# Antibody Fv variants against a DUF2513 domain protein

The target was a DUF2513 domain-containing protein from Oceanithermus sp.

Target sequence: MELDWELFNSILKRVESMPPGDWLQLDDPLEVEHALLLRDGGLVELLDVSTHDGKAVVIKRLTLQGHNYLNHIRNETVYRKLKEYVAQSGGRFAFDVILALAKKYALGLMS

Starting Fv, numbered sequentially along each chain: VH: EVQLVQSGPELKKPGASVKVSCKASGYTFTLDPMNWVRQAPGQGLEWMGWIFALLDSTTYADDFKGRFVFSLDTSVSTAYLQISSLKAEDTAVYYCERPLFGNNWGQGTLVTVSS VL: DIQVTQSPSSLSASVGDRVTITCITSTDIYRWLNWYQQKPGKVPKLLISGASRLKPGVPSRFSGSGSGTDFTLTISSLQPEDVATYYCLQDFTTPWTFGQGTKVEIK

Predicted starting complex, target first:
Amino acid sequence: MELDWELFNSILKRVESMPPGDWLQLDDPLEVEHALLLRDGGLVELLDVSTHDGKAVVIKRLTLQGHNYLNHIRNETVYRKLKEYVAQSGGRFAFDVILALAKKYALGLMS
Amino acid sequence: EVQLVQSGPELKKPGASVKVSCKASGYTFTLDPMNWVRQAPGQGLEWMGWIFALLDSTTYADDFKGRFVFSLDTSVSTAYLQISSLKAEDTAVYYCERPLFGNNWGQGTLVTVSS
Amino acid sequence: DIQVTQSPSSLSASVGDRVTITCITSTDIYRWLNWYQQKPGKVPKLLISGASRLKPGVPSRFSGSGSGTDFTLTISSLQPEDVATYYCLQDFTTPWTFGQGTKVEIK
Repeated sequence: MELDWELFNSILKRVESMPPGDWLQLDDPLEVEHALLLRDGGLVELLDVSTHDGKAVVIKRLTLQGHNYLNHIRNETVYRKLKEYVAQSGGRFAFDVILALAKKYALGLMS
Repeated sequence: EVQLVQSGPELKKPGASVKVSCKASGYTFTLDPMNWVRQAPGQGLEWMGWIFALLDSTTYADDFKGRFVFSLDTSVSTAYLQISSLKAEDTAVYYCERPLFGNNWGQGTLVTVSS
Repeated sequence: DIQVTQSPSSLSASVGDRVTITCITSTDIYRWLNWYQQKPGKVPKLLISGASRLKPGVPSRFSGSGSGTDFTLTISSLQPEDVATYYCLQDFTTPWTFGQGTKVEIK
């Protein structure tokens, strides 16, 4: 399965938009796999609600790290630099590297 | 096979109450939310809100806060919509809908409110 | 609440014509827009999720595009069985909001 950086970002944005007490359900195989990677990366808390019908998850909220990542990429310079990195990678990137670069680019702007 | 079977049509007078049922089968009822959708005659679709047993959570769209109450009986895999103090403008088809895994809809329940 | 404005409200086209239906949202909803088809007397059917993801069993003449605030459903070659009302739905955040619908007829 090839990773889609913009899909990661859109899932996180959707979770961020939820009112308190709401949740996000996903049942598309690609979206579920990306959500599981976001959980593994520490950006969301989720429940696995898979059945015999297929895999599905319920995302309950963003973690602090998830919020921080979204705040970093809200800066257009950080976003553009990440987009360039992803484009140059040919779609072969690790999400841990994306998180580290987002923080690095954000800190670079502070100095 | 996933099925959502709703209770039959209702004819009510203004001021009465109605309780629409939606019996689910073919999936684990508590692991999926249930949406309720309204369609007035000749009109479009309107999301009313959802109820979810797993998270003990209910959300209503603003126009449906108050007289509209969602509930569940998980022992018989059934969702309910109760409408109190019925008004003529509540006349509509009410659908229950499972959003996950194929997007299953109940057949709809026509509620008619007339004097 | 996110407003969803669907256009046109109705259209009439010949078999084989390309049909385009548009939804515009009041705020950025990224890709979180769905398209439903409701044939007369039937329950709604989900055609497209996530702006462009065609659901299994839906004919390939249906396609969706757009992101942000502007979204399009396209029927590349209208068929008689496509006579229906089409709705978009934003499910980015609650309350979820449907467009008002587009009635498609064959002339």

All structures and binding changes were predicted by computation, not measured in the lab.

## Heavy R98N + light Y30L

With heavy R98N + light Y30L, the predicted verdict for binding was severe impairment. Heavy Arg98 in CDR-H3 had formed a salt bridge with target Asp53, while light Tyr30 in CDR-L1 lay against target Ser10 and Lys13. The variant could not be placed reliably. Losing the charge, the ring or both may have been responsible.

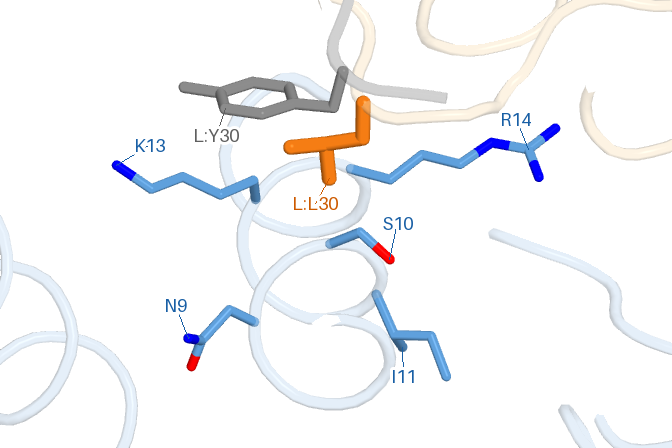
Light Y30L overlaid on the parent pose near target Ser10, Lys13 and Arg14, with the old side chain gray, the new one orange and the target blue. Dashes in these pictures mark polar contacts in a single prediction; the discussion ignores those that don't recur across predictions.

## Heavy L100H

The heavy L100H variant was predicted to associate with the target far less readily than the parent sequence. Leu100 in CDR-H3 had rested against target Gln25 and Asp27, and histidine left the binding mode uncertain. A flat, polar ring may have been a poor replacement for leucine's branched hydrocarbon.

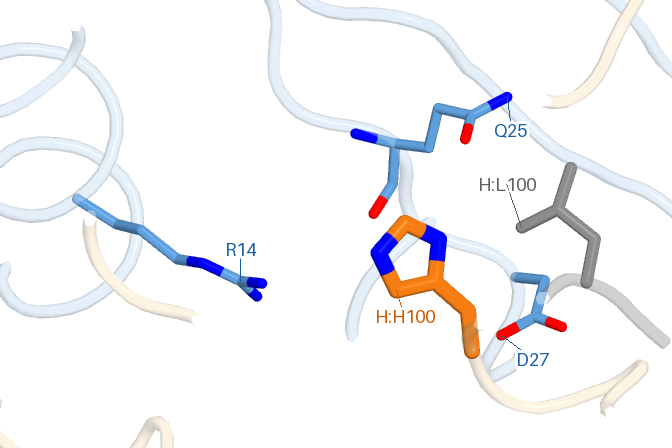
Heavy L100H overlaid on the parent pose near target Gln25 and Asp27.

## Light R53D + F92M

The light R53D + F92M variant's predicted affinity decreased sharply, and no dependable complex emerged. Arg53 in CDR-L2 had formed salt bridges with target Asp28 and Glu31, which aspartate would be expected to repel. Phe92 in CDR-L3 had covered target Lys13, Arg14 and Ser17, so losing its ring may also have contributed.

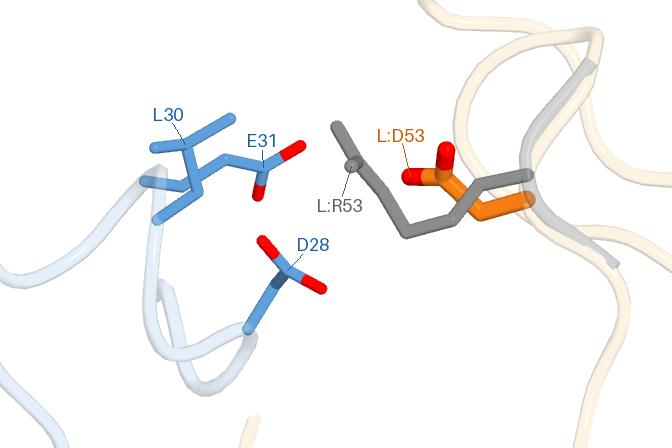
Light R53D overlaid on the parent pose near target Asp28 and Glu31.

## Heavy F52W

Within the heavy chain, F52W did not appreciably alter predicted affinity and was not retained. Like phenylalanine, tryptophan at this CDR-H2 position contacted target Trp23 and Val58. The hydrophobic patch apparently accommodated the larger ring without rewarding it.

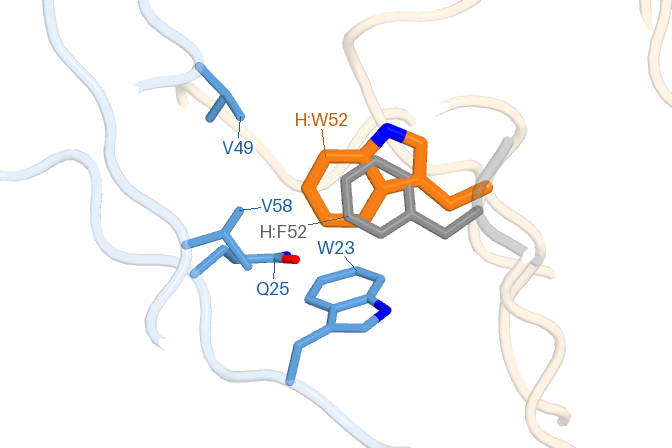
Heavy F52W beside target Trp23 and Val58.

## Heavy L100Q

On this prediction, heavy L100Q made binding much weaker. Glutamine, like histidine, gave no credible pose in place of leucine's packing against target Gln25 and Asp27. Together, these substitutions suggested that the position needed nonpolar bulk despite its polar neighbors.

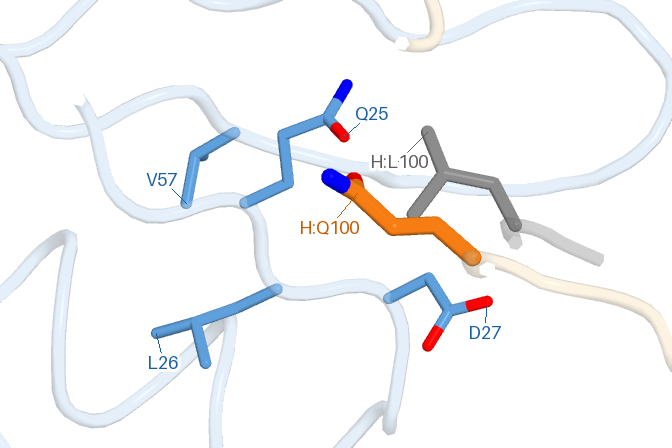
Heavy L100Q overlaid on the parent pose near target Gln25 and Asp27.

## Heavy F52Y + R98F

Due to heavy F52Y + R98F, the modelled interaction was badly undermined, leaving no reliable pose. Tyrosine added a hydroxyl to the ring that had faced target Trp23 and Val58, and phenylalanine could not replace the salt bridge to target Asp53. Since position 52 had tolerated tryptophan, losing Arg98 was the likelier cause, although it was never tested alone.

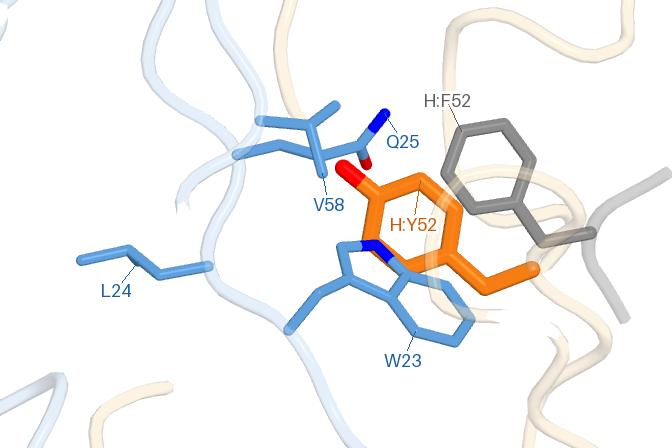
Heavy F52Y overlaid on the parent pose near target Trp23 and Val58.

## Heavy T59V + light R31G

With heavy T59V + light R31G, the predicted verdict was a large impairment, and the complex was poorly defined. Valine lacked the hydroxyl that heavy Thr59 had offered for hydrogen bonding to target Asp22. Glycine removed light Arg31's contact with target Leu7 and may have loosened CDR-L1. Their effects could not be separated.

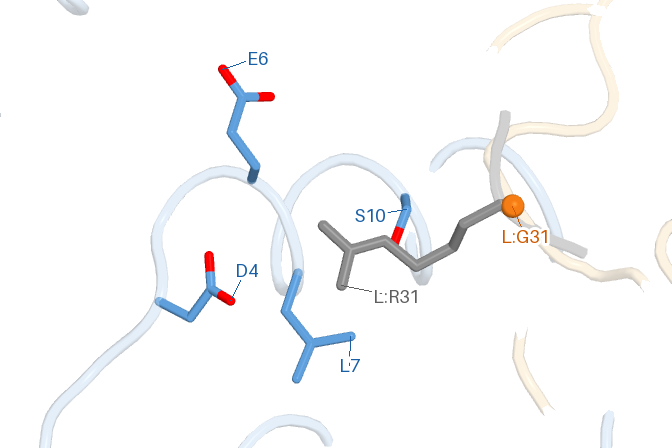
Light R31G overlaid on the parent pose near target Asp4 and Leu7.

## Heavy S57F + light F92L

The heavy S57F + light F92L variant was predicted to associate far less readily than the parent sequence, with no convincing orientation. Heavy Ser57 had hydrogen-bonded to the backbone of target Gly21 beside Trp23, where phenylalanine offered no hydroxyl and may have been too bulky. Leucine also removed the light-chain ring lying across target Lys13, Arg14 and Ser17.

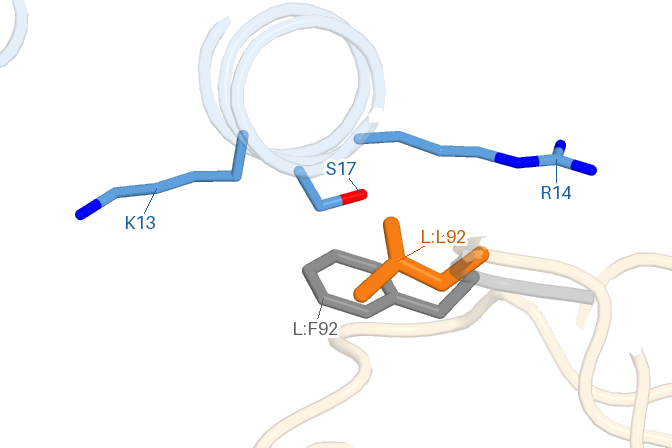
Light F92L overlaid on the parent pose near target Lys13, Arg14 and Ser17.

## Heavy T30I + D32S

The heavy T30I + D32S variant's predicted affinity increased, and it became the parent sequence. Neither CDR-H1 position touched the target consistently, before or after. Elsewhere, heavy Pro33, Trp50 and Leu54 gained packing against target Trp23, Asp22 and Leu47, respectively. The benefit was probably indirect, perhaps through loop shape or removal of a negative charge, and could not be assigned to either substitution.

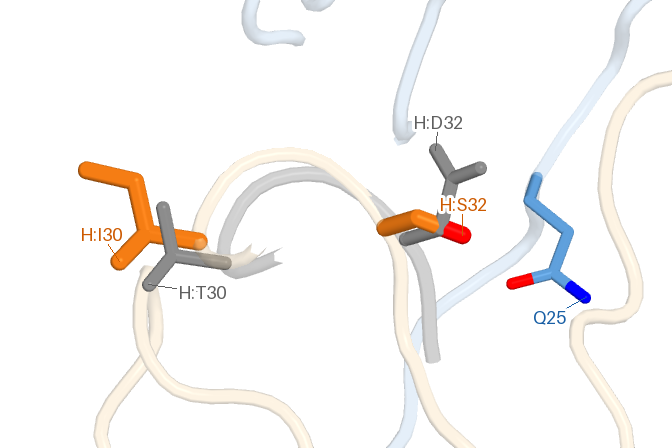
Heavy T30I + D32S with target Gln25.

## Heavy T28R + light F92L

Within the Fv, heavy T28R + light F92L decreased predicted affinity, so both were dropped. Heavy residue 28 only grazed target Thr51 in either form. Light Leu92 kept contact with target Arg14 but lost Lys13 and Ser17, including the backbone hydrogen bond, and light Thr93 also lost its packing on Ser17. This pointed toward the missing aromatic ring, without isolating it.

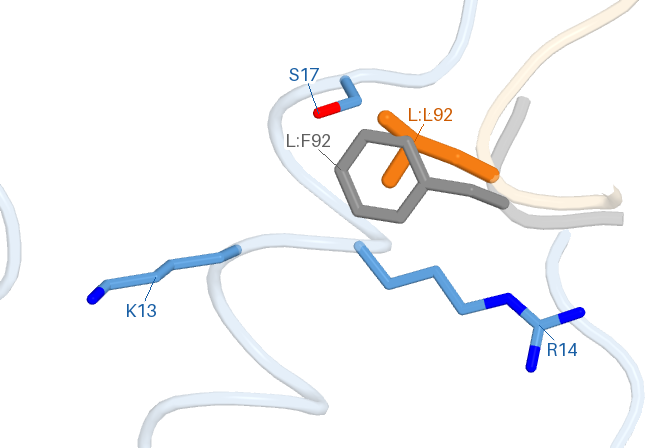
Light F92L beside target Lys13, Arg14 and Ser17.

## Heavy L31K

On this prediction, heavy L31K made binding stronger, and it joined the parent sequence. Leucine in CDR-H1 had contacted only target Val49. Lysine kept that contact, reached Thr51 and hydrogen-bonded to the Ser50 backbone. Its long hydrocarbon stem and polar tip seemed to suit this target loop. Meanwhile, light Trp32 gained contact with target Leu26, and heavy Leu54 lost Leu47.

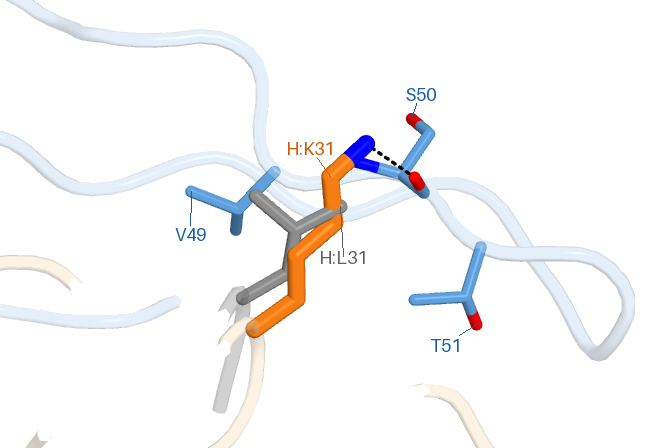
Heavy L31K beside target Val49, Ser50 and Thr51.

## Heavy F52W

Heavy F52W, introduced into the updated parent sequence, left the modelled interaction essentially undisturbed and was not kept. Tryptophan retained target Val58 but exchanged Trp23 for Gln25, while heavy Thr59 gained packing on target Asp22. The larger ring appeared to redistribute contacts without net benefit.

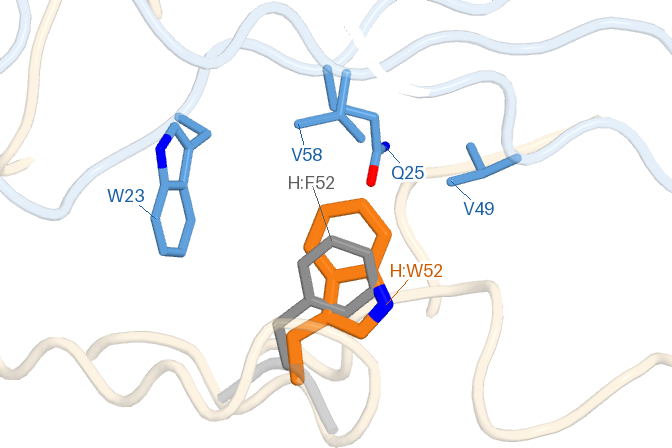
Heavy F52W beside target Trp23, Gln25 and Val58.

## Light D91K

With light D91K, the predicted verdict for binding was little change, and Asp91 stayed. The substitution removed a CDR-L3 salt bridge to target Arg14 but preserved the backbone hydrogen bond to it. Light Tyr30 and Phe92 gained hydrogen bonds to target Lys13 and Arg14, while those from light Trp32 to Ser10 and Phe92 to Ser17 disappeared. The contacts did not fully explain why charge reversal was tolerated.

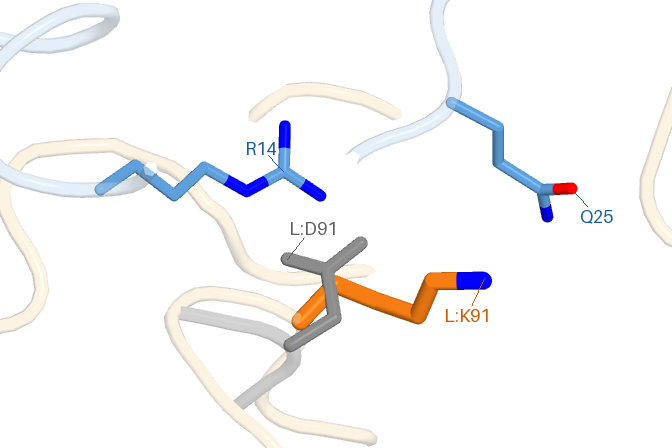
Light D91K beside target Arg14 and Gln25.

## Heavy P99L

The heavy P99L variant was predicted to associate more readily than the parent sequence and replaced it. Proline had only brushed target Asp27, leucine brushed Gln25 and Asp27, and heavy Pro33 lost contact with Gln25. These changes did not explain the gain. Removing proline's backbone constraint may have helped CDR-H3 settle against the target.

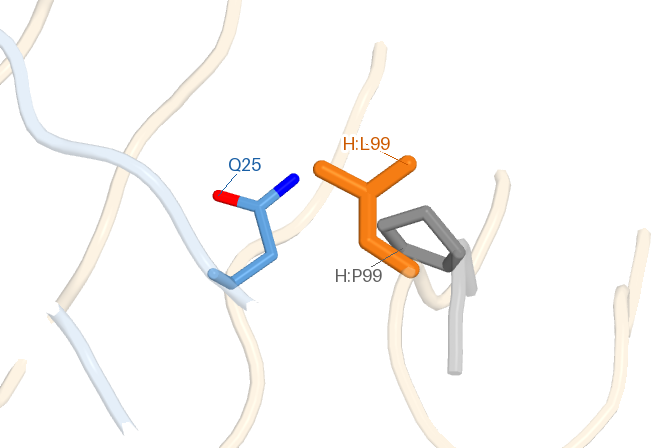
Heavy P99L near target Gln25.

## Light F92Y

The light F92Y variant's predicted affinity was maintained, and Phe92 stayed. Tyrosine's packing and backbone hydrogen bond centered on target Arg14, giving up Lys13 and Ser17. Heavy Trp50 gained a hydrogen bond to target Asp22, while light Tyr30 and Arg31 lost packing on target Lys13 and Leu7. Since Leu92 had also lost Lys13 and Ser17, an aromatic ring may have mattered more than those particular contacts.

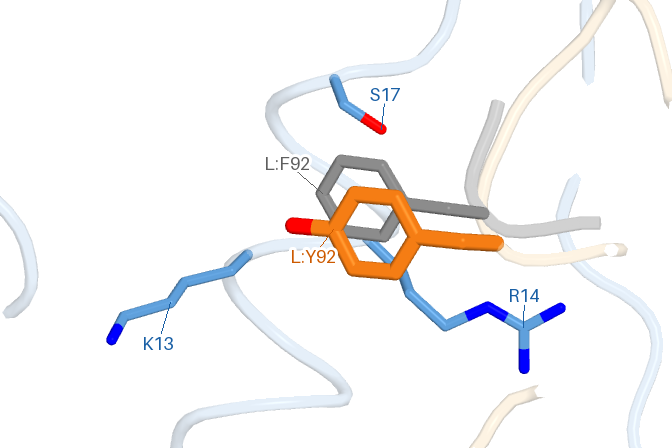
Light F92Y beside target Lys13, Arg14 and Ser17.

## Final design

The best design carried heavy T30I + L31K + D32S + P99L and was predicted to bind far better than the starting Fv, with a confidently modelled interface.

Final sequence: VH: EVQLVQSGPELKKPGASVKVSCKASGYTFIKSPMNWVRQAPGQGLEWMGWIFALLDSTTYADDFKGRFVFSLDTSVSTAYLQISSLKAEDTAVYYCERLLFGNNWGQGTLVTVSS VL: DIQVTQSPSSLSASVGDRVTITCITSTDIYRWLNWYQQKPGKVPKLLISGASRLKPGVPSRFSGSGSGTDFTLTISSLQPEDVATYYCLQDFTTPWTFGQGTKVEIK

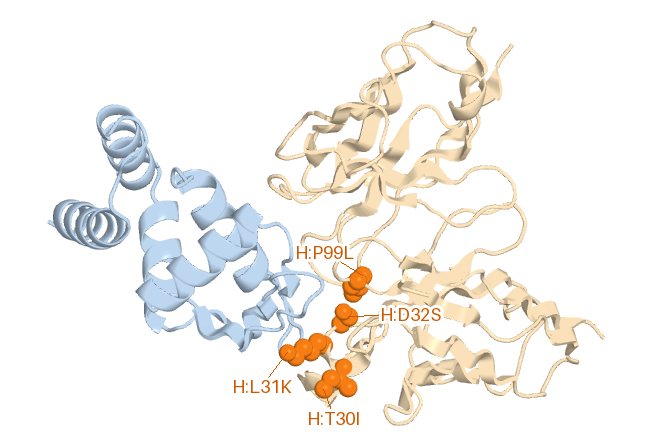
The final complex, with the target pale blue, the Fv pale orange and the substituted side chains as orange spheres.

## What the predictions favored

On the heavy chain, the predictions favored Lys31 against target residues 49–51, nonpolar Leu100 against Gln25 and Asp27, and phenylalanine or tryptophan at 52 near Val58. Heavy Pro33, Trp50 and Leu55 also packed around target Trp23, and heavy Phe101 lay against Asp27 and residues 53–56, though none was varied. On the light chain, Tyr30, Trp32 and an aromatic residue at 92 covered the target helix spanning Ser10 to Ser17.

Evidence from paired substitutions supported keeping heavy Arg98 opposite target Asp53, light Arg53 opposite Asp28 and Glu31, and light Arg31 near Asp4 and Leu7. It also supported small hydroxyl side chains at heavy 57 and 59, facing target Gly21 and Asp22. The light Asp91 salt bridge appeared dispensable.

The predictions argued against polar residues at heavy 100 and, less directly, against removing those arginines and hydroxyls. Every predicted gain came from CDR-H1 or CDR-H3 positions that initially had little target contact.